The target is an HMA domain-containing protein from Pseudomonadota.

Target sequence: MSTQQHELQVKGMSCQHCVKGVTRAIQEQDPQAEVQVDLASGRVQARTALPREAVAKAIADEGYEVQA

Starting binder: NHLSPEQQLRLQILQEQQDIVKIKERQIIGKAEFKARAKAYREDGSPEAKEELPILKKMYKQRRKNDKQFLKDAKADLKQLRAELAAVLAAQQ

The predicted pose of the binder on its target:
């Protein structure tokens, strides 16, 4: 499986500690994942070997709603 | 960047203060939103609403746990940054 670029719209992230939590949750499954979060828009961009569904589940398990 | 070590610490302190405020705001708004959504699902009573209510409760419970830890971490970070700033200021004397 090659690295993929995913973009997800996420509701409920409002602070830098939230960003760290989401980033850590994704990197626990793929330690080489590159995660960028735009707090103002709620956009999460992940470059990772994980499928999009796994990234979305990691974010949801942290208590945030993935909208798209 | 042209920021001195003191200026960098002062900005980091402001960022941590902002995070604390944002976390507290999310706790207030999140509780109100959860109560309203849970009430709506209970009153709906459809099979879909009955399936969604426990999912909502679990998500809110996890978010409460995370927010409590985030607040604790932010307050600890703020305390440490203030100690570092005090040390920098003392070294200037």
């Amino acid at each position: 499986m090659s690295t993929q670029q995913h973009e997800l719209q996420v509701k409920g992230m409002s602070c830098q500690h939230c960003v760290k939590g989401v980033t850590r949750a994704i990197q626990e499954q793929d330690p080489q994942a590159e995660v960028q979060v735009d707090l103002a828009s709620g956009r999460v961009q992940a470059r990772t070997a994980l499928p999009r569904e796994a990234v979305a589940k990691a974010i949801a398990d942290e208590g945030y709603e993935v909208q798209a | 960047n042209h920021l001195s070590p003191e200026q960098q610490l002062r900005l980091q302190i402001l960022q941590e203060q902002q995070d604390i405020v944002k976390i507290k705001e999310r706790q207030i708004i999140g509780k109100a939103e959860f109560k309203a959504r849970a009430k709506a699902y209970r009153e709906d009573g459809s099979p879909e609403a009955k399936e969604e209510l426990p999912i909502l409760k679990k998500m809110y419970k996890q978010r409460r746990k995370n927010d409590k830890q985030f607040l604790k971490d932010a307050k600890a970070d703020l305390k440490q940054l203030r100690a570092e700033l005090a040390a920098v200021l003392a070294a200037q004397q």

All structures and binding effects described here are computed predictions, not measurements.

## Variant 1: D19Y/K22S/M59L/N66R

Following D19Y/K22S/M59L/N66R, the complex is predicted to be less stable. In the starting binder, Asp19 on helix 1 hydrogen-bonds to the target's His17 and to the backbone at Gln16 and His17, while Lys22 rests against target Ser14. On helix 2, Met59 touches target Gly63 and Glu65, and Asn66 bonds to target Glu62's backbone. The variant has no reliable pose, and no single swap can be blamed. The starting design remains the current lead.

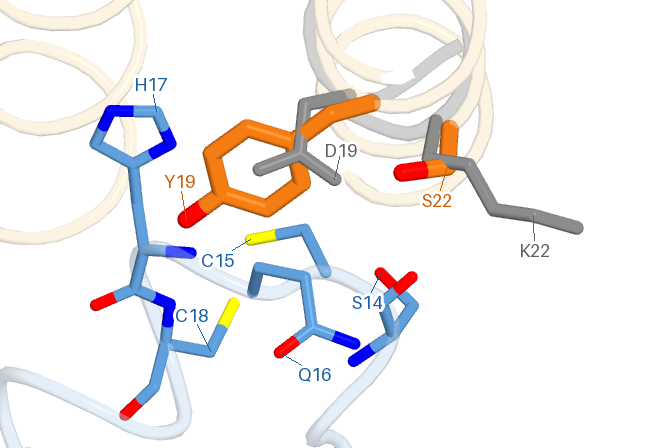
D19Y/K22S overlaid on the earlier pose near target Ser14 to Cys18, with old side chains gray, new ones orange and target residues blue. Each close-up shows one of several predicted models, with close polar atoms joined by dashes; a bond that most other predictions lack is treated as absent in the text.

## Variant 2: D19E/F70R

The binder bearing D19E/F70R is predicted to underperform the current lead. Glutamate keeps Asp19's charge but may reach too far for the same hydrogen bonds. Arginine adds a charge where helix 2's Phe70 lies against the target's His17 and Cys18. Either could matter, but the pose is too uncertain to tell.

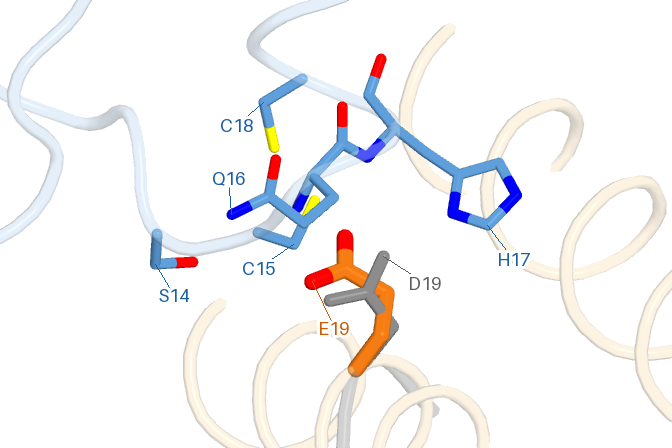
D19E overlaid on the earlier pose, beside target Ser14 to Cys18.

## Variant 3: R63Y/F70L

For R63Y/F70L, the model expects binding to rise. Leu70 keeps the contacts with target His17 and Cys18 and adds Cys15. Tyr63, also on helix 2, only grazes target Gly63, as the arginine did. The binder's Asn66 gains a hydrogen bond to target Tyr64 and packs against it and Glu62, while Met59 loses target Gly63. The credit can't be divided, and both swaps enter the current lead.

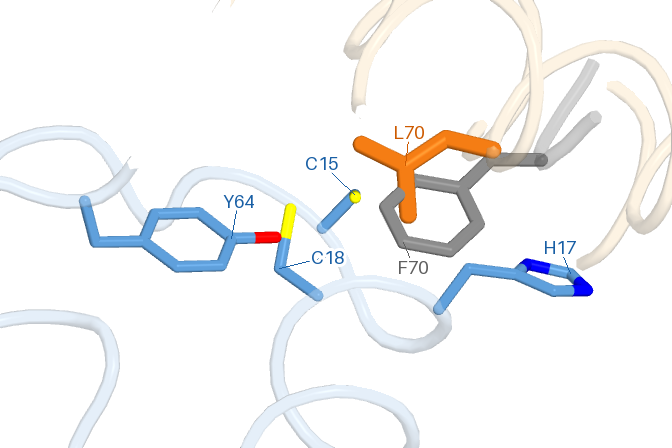
F70L beside target Cys15, His17, Cys18 and Tyr64.

## Variant 4: D19P/I23T

Within the binder, D19P/I23T sharply decreases predicted affinity. Proline cannot reproduce Asp19's hydrogen bonds and tends to kink helices. One turn along, threonine shrinks the nonpolar surface that Ile23 offers target Cys15. Both are plausible causes, though no dependable pose emerges.

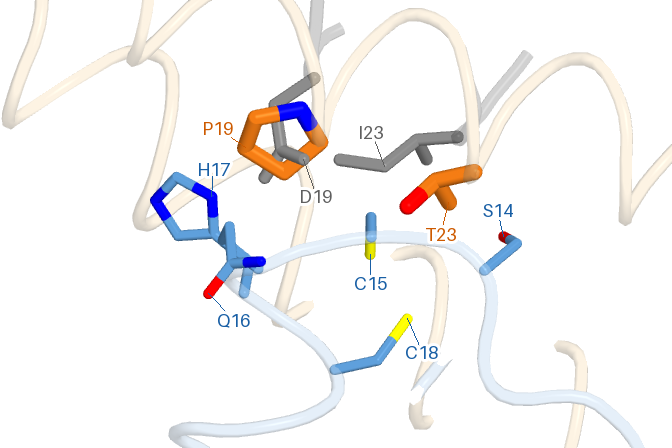
D19P/I23T overlaid on the earlier pose, near target Ser14 to Cys18.

## Variant 5: L70H

The L70H variant's engagement with the target likely fades. A polar ring replaces the leucine that touches target Cys15, His17 and Cys18. The model can't place this binder with confidence, so the reason is unclear, and Leu70 stays for now.

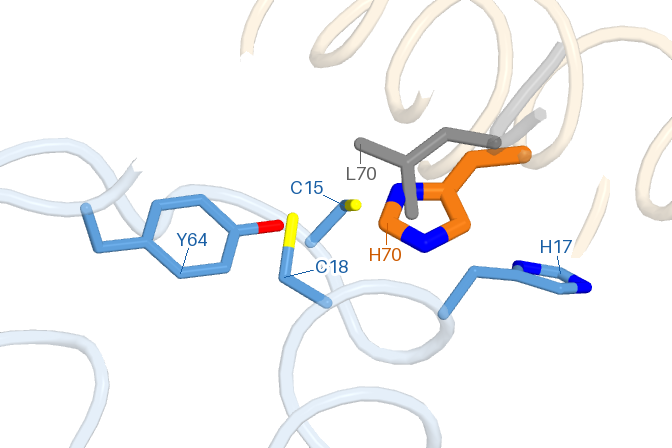
L70H with target Cys15, His17, Cys18 and Tyr64.

## Variant 6: Q62N/L70T

If you make Q62N/L70T, predicted binding goes down. Helix 2's Gln62 only brushes the target from Ala60 to Gly63, and asparagine is shorter still. Threonine probably covers less of target His17 and Cys18 than Leu70 does, but no clear pose confirms this.

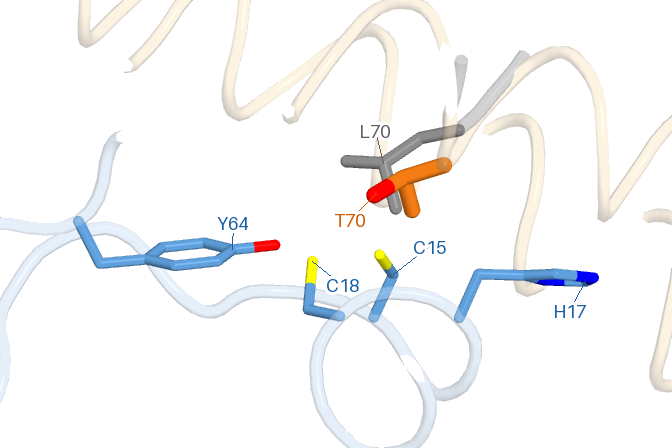
L70T overlaid on the earlier pose, near target Cys15, His17, Cys18 and Tyr64.

## Variant 7: E84Q

Following E84Q, the modelled complex is less stable and its arrangement uncertain. The swap removes a negative charge far along helix 2, where Glu84 has no lasting contact with the target. The contacts don't explain this result.

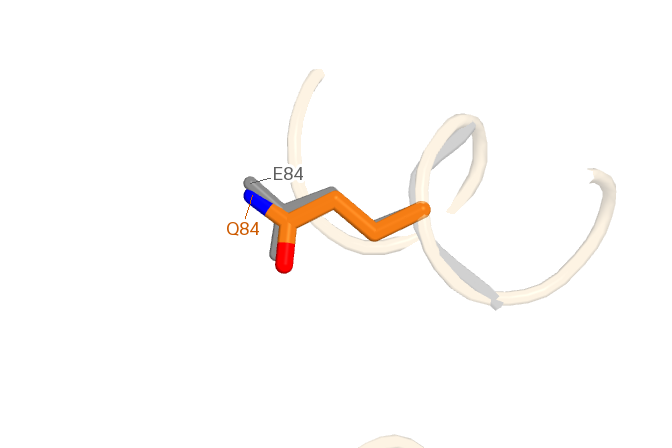
E84Q overlaid on the earlier pose, with no target residue close enough to draw.

## Variant 8: L70W

The binder bearing L70W is predicted to fall far short of the current lead, with no trustworthy pose. Tryptophan's double ring may be too bulky for the space by target His17 and Cys18, which accommodates leucine or phenylalanine.

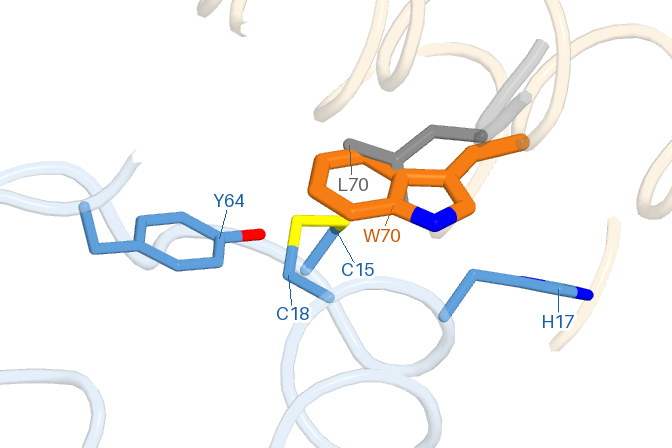
L70W beside target Cys15, His17, Cys18 and Tyr64.

## Variant 9: R26M

For R26M, the model expects stronger binding. Arg26 on helix 1 hydrogen-bonds to the backbone of target Gly12, whereas Met26 settles against target Ser14, Cys15 and Cys18. A flexible, nonpolar side chain seems to suit these cysteines better than a charged one. The binder's Tyr63 also gains contact with target Gly12 and Tyr64, while Asn66 stops packing on that tyrosine. Met26 joins the current lead.

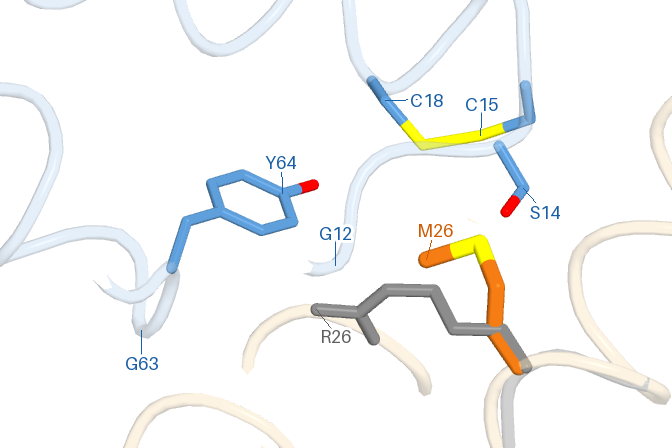
R26M among target Gly12, Ser14, Cys15, Cys18, Gly63 and Tyr64.

## Variant 10: D73N

Within the binder, D73N greatly lowers predicted affinity and leaves the pose unresolved. Helix 2's Asp73 only skims target His17, and asparagine keeps its shape while removing its charge. A negative charge near that histidine may help, but so light a contact hardly explains the size of the drop.

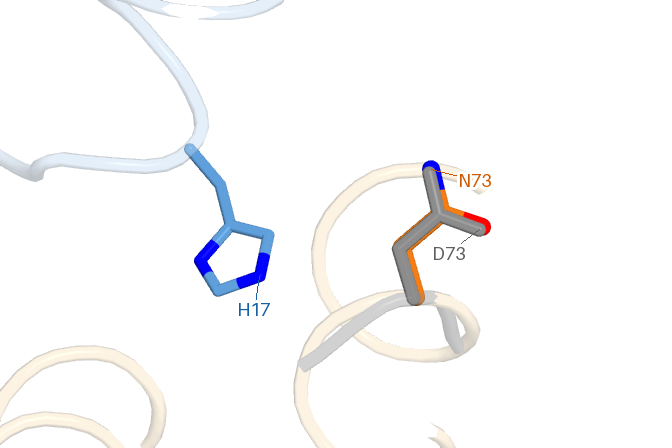
D73N next to target His17.

## Variant 11: I23T/L70G

The I23T/L70G variant's engagement likely fades dramatically. Threonine again trims Ile23's surface against target Cys15. Glycine removes the side chain covering target His17 and Cys18 and may loosen helix 2. Lost packing on both helices is a reasonable guess, as there is no firm pose to inspect.

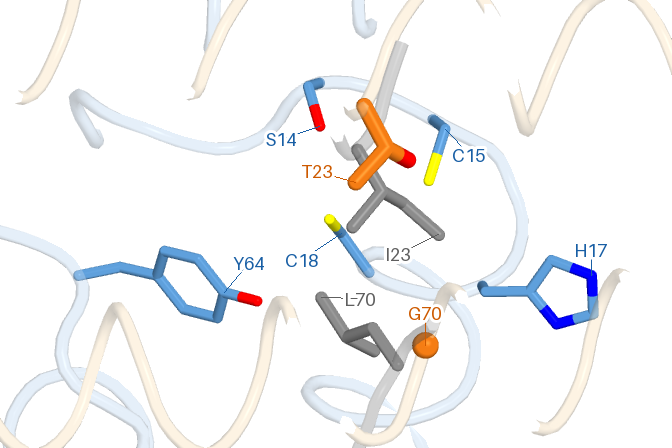
I23T/L70G near target Ser14, Cys15, His17, Cys18 and Tyr64.

## Variant 12: D19L/E33D/R37F/Y63R

If you make D19L/E33D/R37F/Y63R, predicted binding goes down steeply, and the binder finds no convincing placement. Leucine cannot make Asp19's hydrogen bonds. Further along helix 1, shortening Glu33 may strain its salt bridge to target Lys11, and replacing Arg37 removes the one to target Glu65. Tyr63's ring, which lies against target Gly12, Gly63 and Tyr64, goes too. Any of these could contribute.

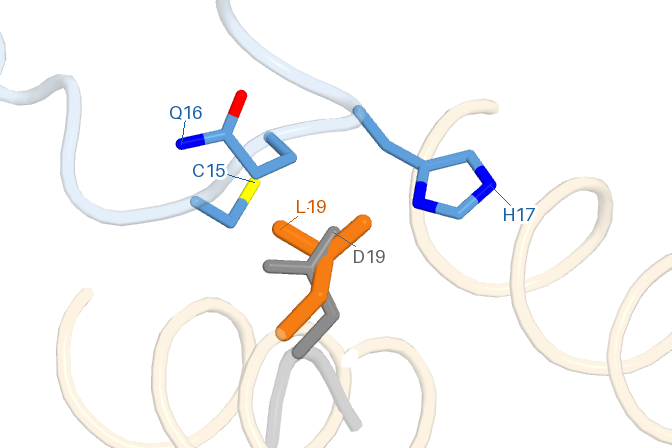
D19L overlaid on the earlier pose, beside target Cys15, Gln16 and His17.

## Variant 13: M59L/N66T

Following M59L/N66T, the complex is predicted to be more stable. Leu59 keeps methionine's contact with target Glu65 and recovers Gly63. Thr66 trades asparagine's packing on target Glu62 and hydrogen bond to Tyr64 for a bond to the Glu62 backbone. These compact side chains may let helix 2 sit more snugly, and both carry forward. M59L also appeared in variant 1, so a setback for a group doesn't rule out each member.

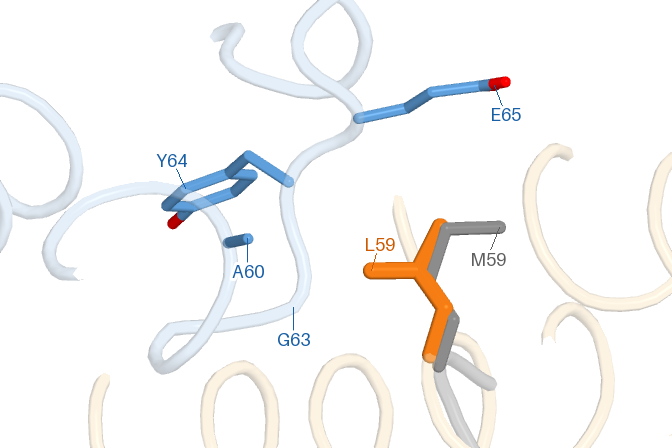
M59L beside target Ala60, Gly63, Tyr64 and Glu65.

## Variant 14: I29T/K57E

The binder bearing I29T/K57E is predicted to outperform the current lead, and replaces it. Neither position 29 on helix 1 nor 57 on helix 2 touches the target consistently, before or after. The only new encounter puts the binder's Glu33 near the like-charged target Glu65, so the contacts don't account for the gain.

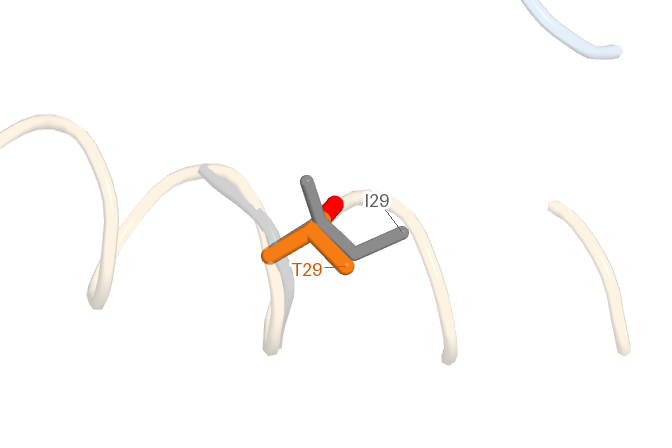
I29T, with no target residue near enough to show.

## Variant 15: E51K/L70H

For E51K/L70H, the model expects binding to hold. Position 51 on helix 2 stays clear of the target. His70 keeps leucine's packing on target His17 and Cys18 and adds hydrogen bonds to Tyr64 and the His17 backbone. The binder's Leu59 and Thr66 pick up packing on target Tyr64 and Glu62, respectively, but Tyr63 loses a hydrogen bond to target Gly12's backbone. Gains and losses may cancel, and neither swap is kept.

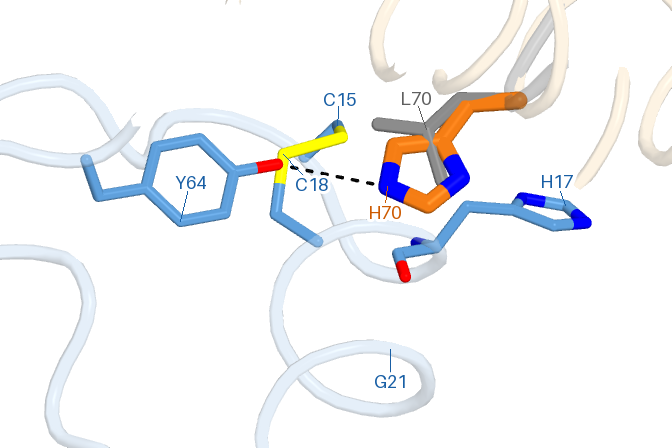
L70H among target Cys15, His17, Cys18, Gly21 and Tyr64.

## Variant 16: E16L/D19I/I23V/Y63P

Within the binder, E16L/D19I/I23V/Y63P cuts predicted affinity drastically. Helix 1 loses the charge of Glu16, which grazes target His17, along with Asp19's hydrogen-bonding group and some of Ile23's bulk against target Cys15. Proline removes Tyr63's ring and its bond to target Gly12, and may bend helix 2. With the pose in doubt, these effects can't be separated.

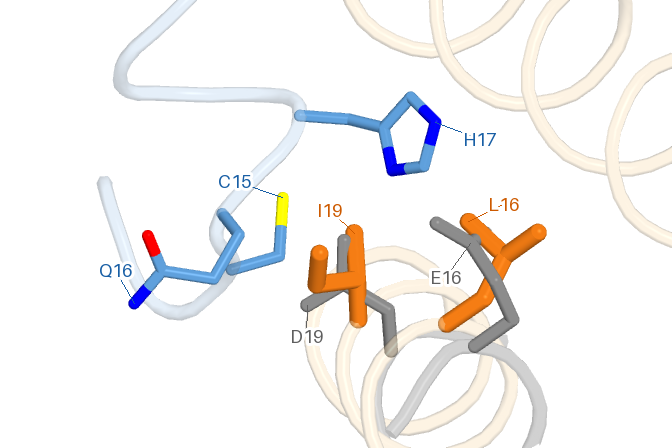
E16L/D19I overlaid on the earlier pose, near target Cys15, Gln16 and His17.

## Variant 17: H2N/E43A/D67L/L70H

The H2N/E43A/D67L/L70H variant's engagement likely intensifies. Positions 2 (in a loop), 43 (helix 1) and 67 (helix 2) make no lasting target contact either way. His70 again packs against target His17 and Cys18 and hydrogen-bonds to Tyr64. The binder's Met26 reaches target Met13, Thr66 meets target Tyr64, and Glu33 no longer sits close to target Glu65.

All four swaps enter the current lead. L70H has now accompanied a loss, a tie and a gain, so its value appears to depend on the rest of the binder.

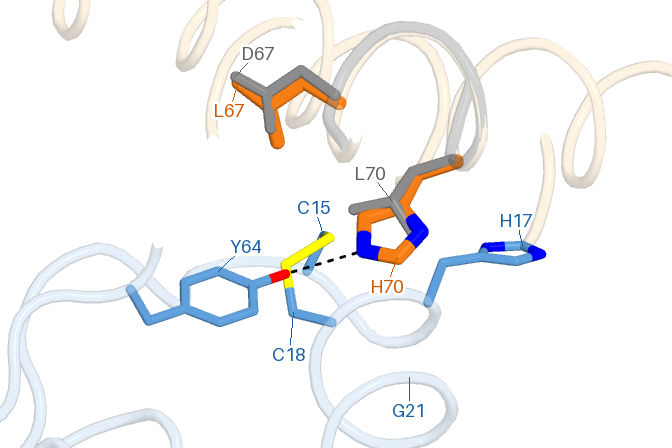
D67L/L70H with target Cys15, His17, Cys18, Gly21 and Tyr64.

## Variant 18: K22M/M26V/R37H/Q62Y

If you make K22M/M26V/R37H/Q62Y, predicted binding drops heavily. Position 22 loses its charge beside target Ser14 and Cys15, and valine probably can't match Met26's reach across target Met13 to Cys15 and Cys18. Histidine is a poor substitute in Arg37's salt bridge to target Glu65, while tyrosine may crowd Gln62's spot against target Asp61 to Gly63. No reliable pose points to a culprit.

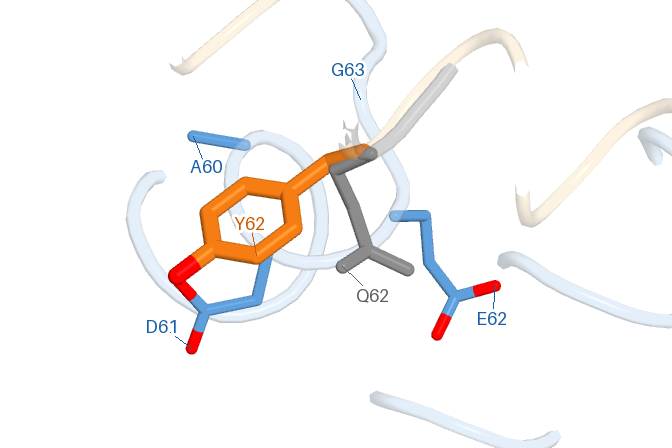
Q62Y beside target Ala60, Asp61, Glu62 and Gly63.

## What this target wants

Variant 17 is the best design overall, with a confidently modelled interface and far better predicted binding than the start. It carries H2N/R26M/I29T/E43A/K57E/M59L/R63Y/N66T/D67L/F70H.

Final binder: NNLSPEQQLRLQILQEQQDIVKIKEMQITGKAEFKARAKAYRADGSPEAKEELPILEKLYKQYRKTLKQHLKDAKADLKQLRAELAAVLAAQQ

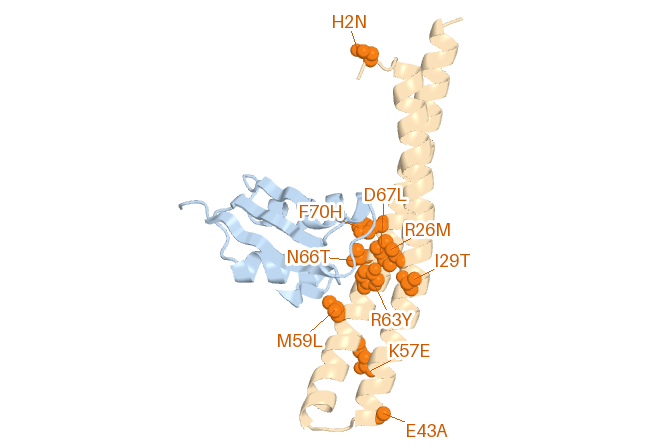
The final complex, with the target pale blue, the binder pale orange and side chains that differ from the start as orange spheres.

On helix 1, the predictions favor Asp19 as a short hydrogen-bond acceptor for the target's Gln16 and His17. Every variant replacing it fares worse, though always alongside other swaps. The target's cysteines suit nonpolar side chains, namely Ile23 and especially Met26, the only gain traced to a single swap. Lys22 lies alongside, while Glu33 and Arg37 supply opposite charges for target Lys11 and Glu65.

On helix 2, the favored design sets nonpolar Leu59, polar Gln62, aromatic Tyr63 and small, hydrogen-bonding Thr66 against the target's Asp61 to Glu65 stretch. Position 70 suits a medium-sized side chain over target His17 and Cys18: leucine, or in some backgrounds histidine, which can also bond to target Tyr64. Asp73 and Asp77 keep acidic groups near target His17, with Asp77 hydrogen-bonding to it.

The predictions argue against tryptophan at binder position 70 and against neutralizing Asp73 or Glu84. Less directly, they discourage very small residues at 70, shrinking Ile23 or Met26, disturbing the salt bridges, and putting proline in either helix.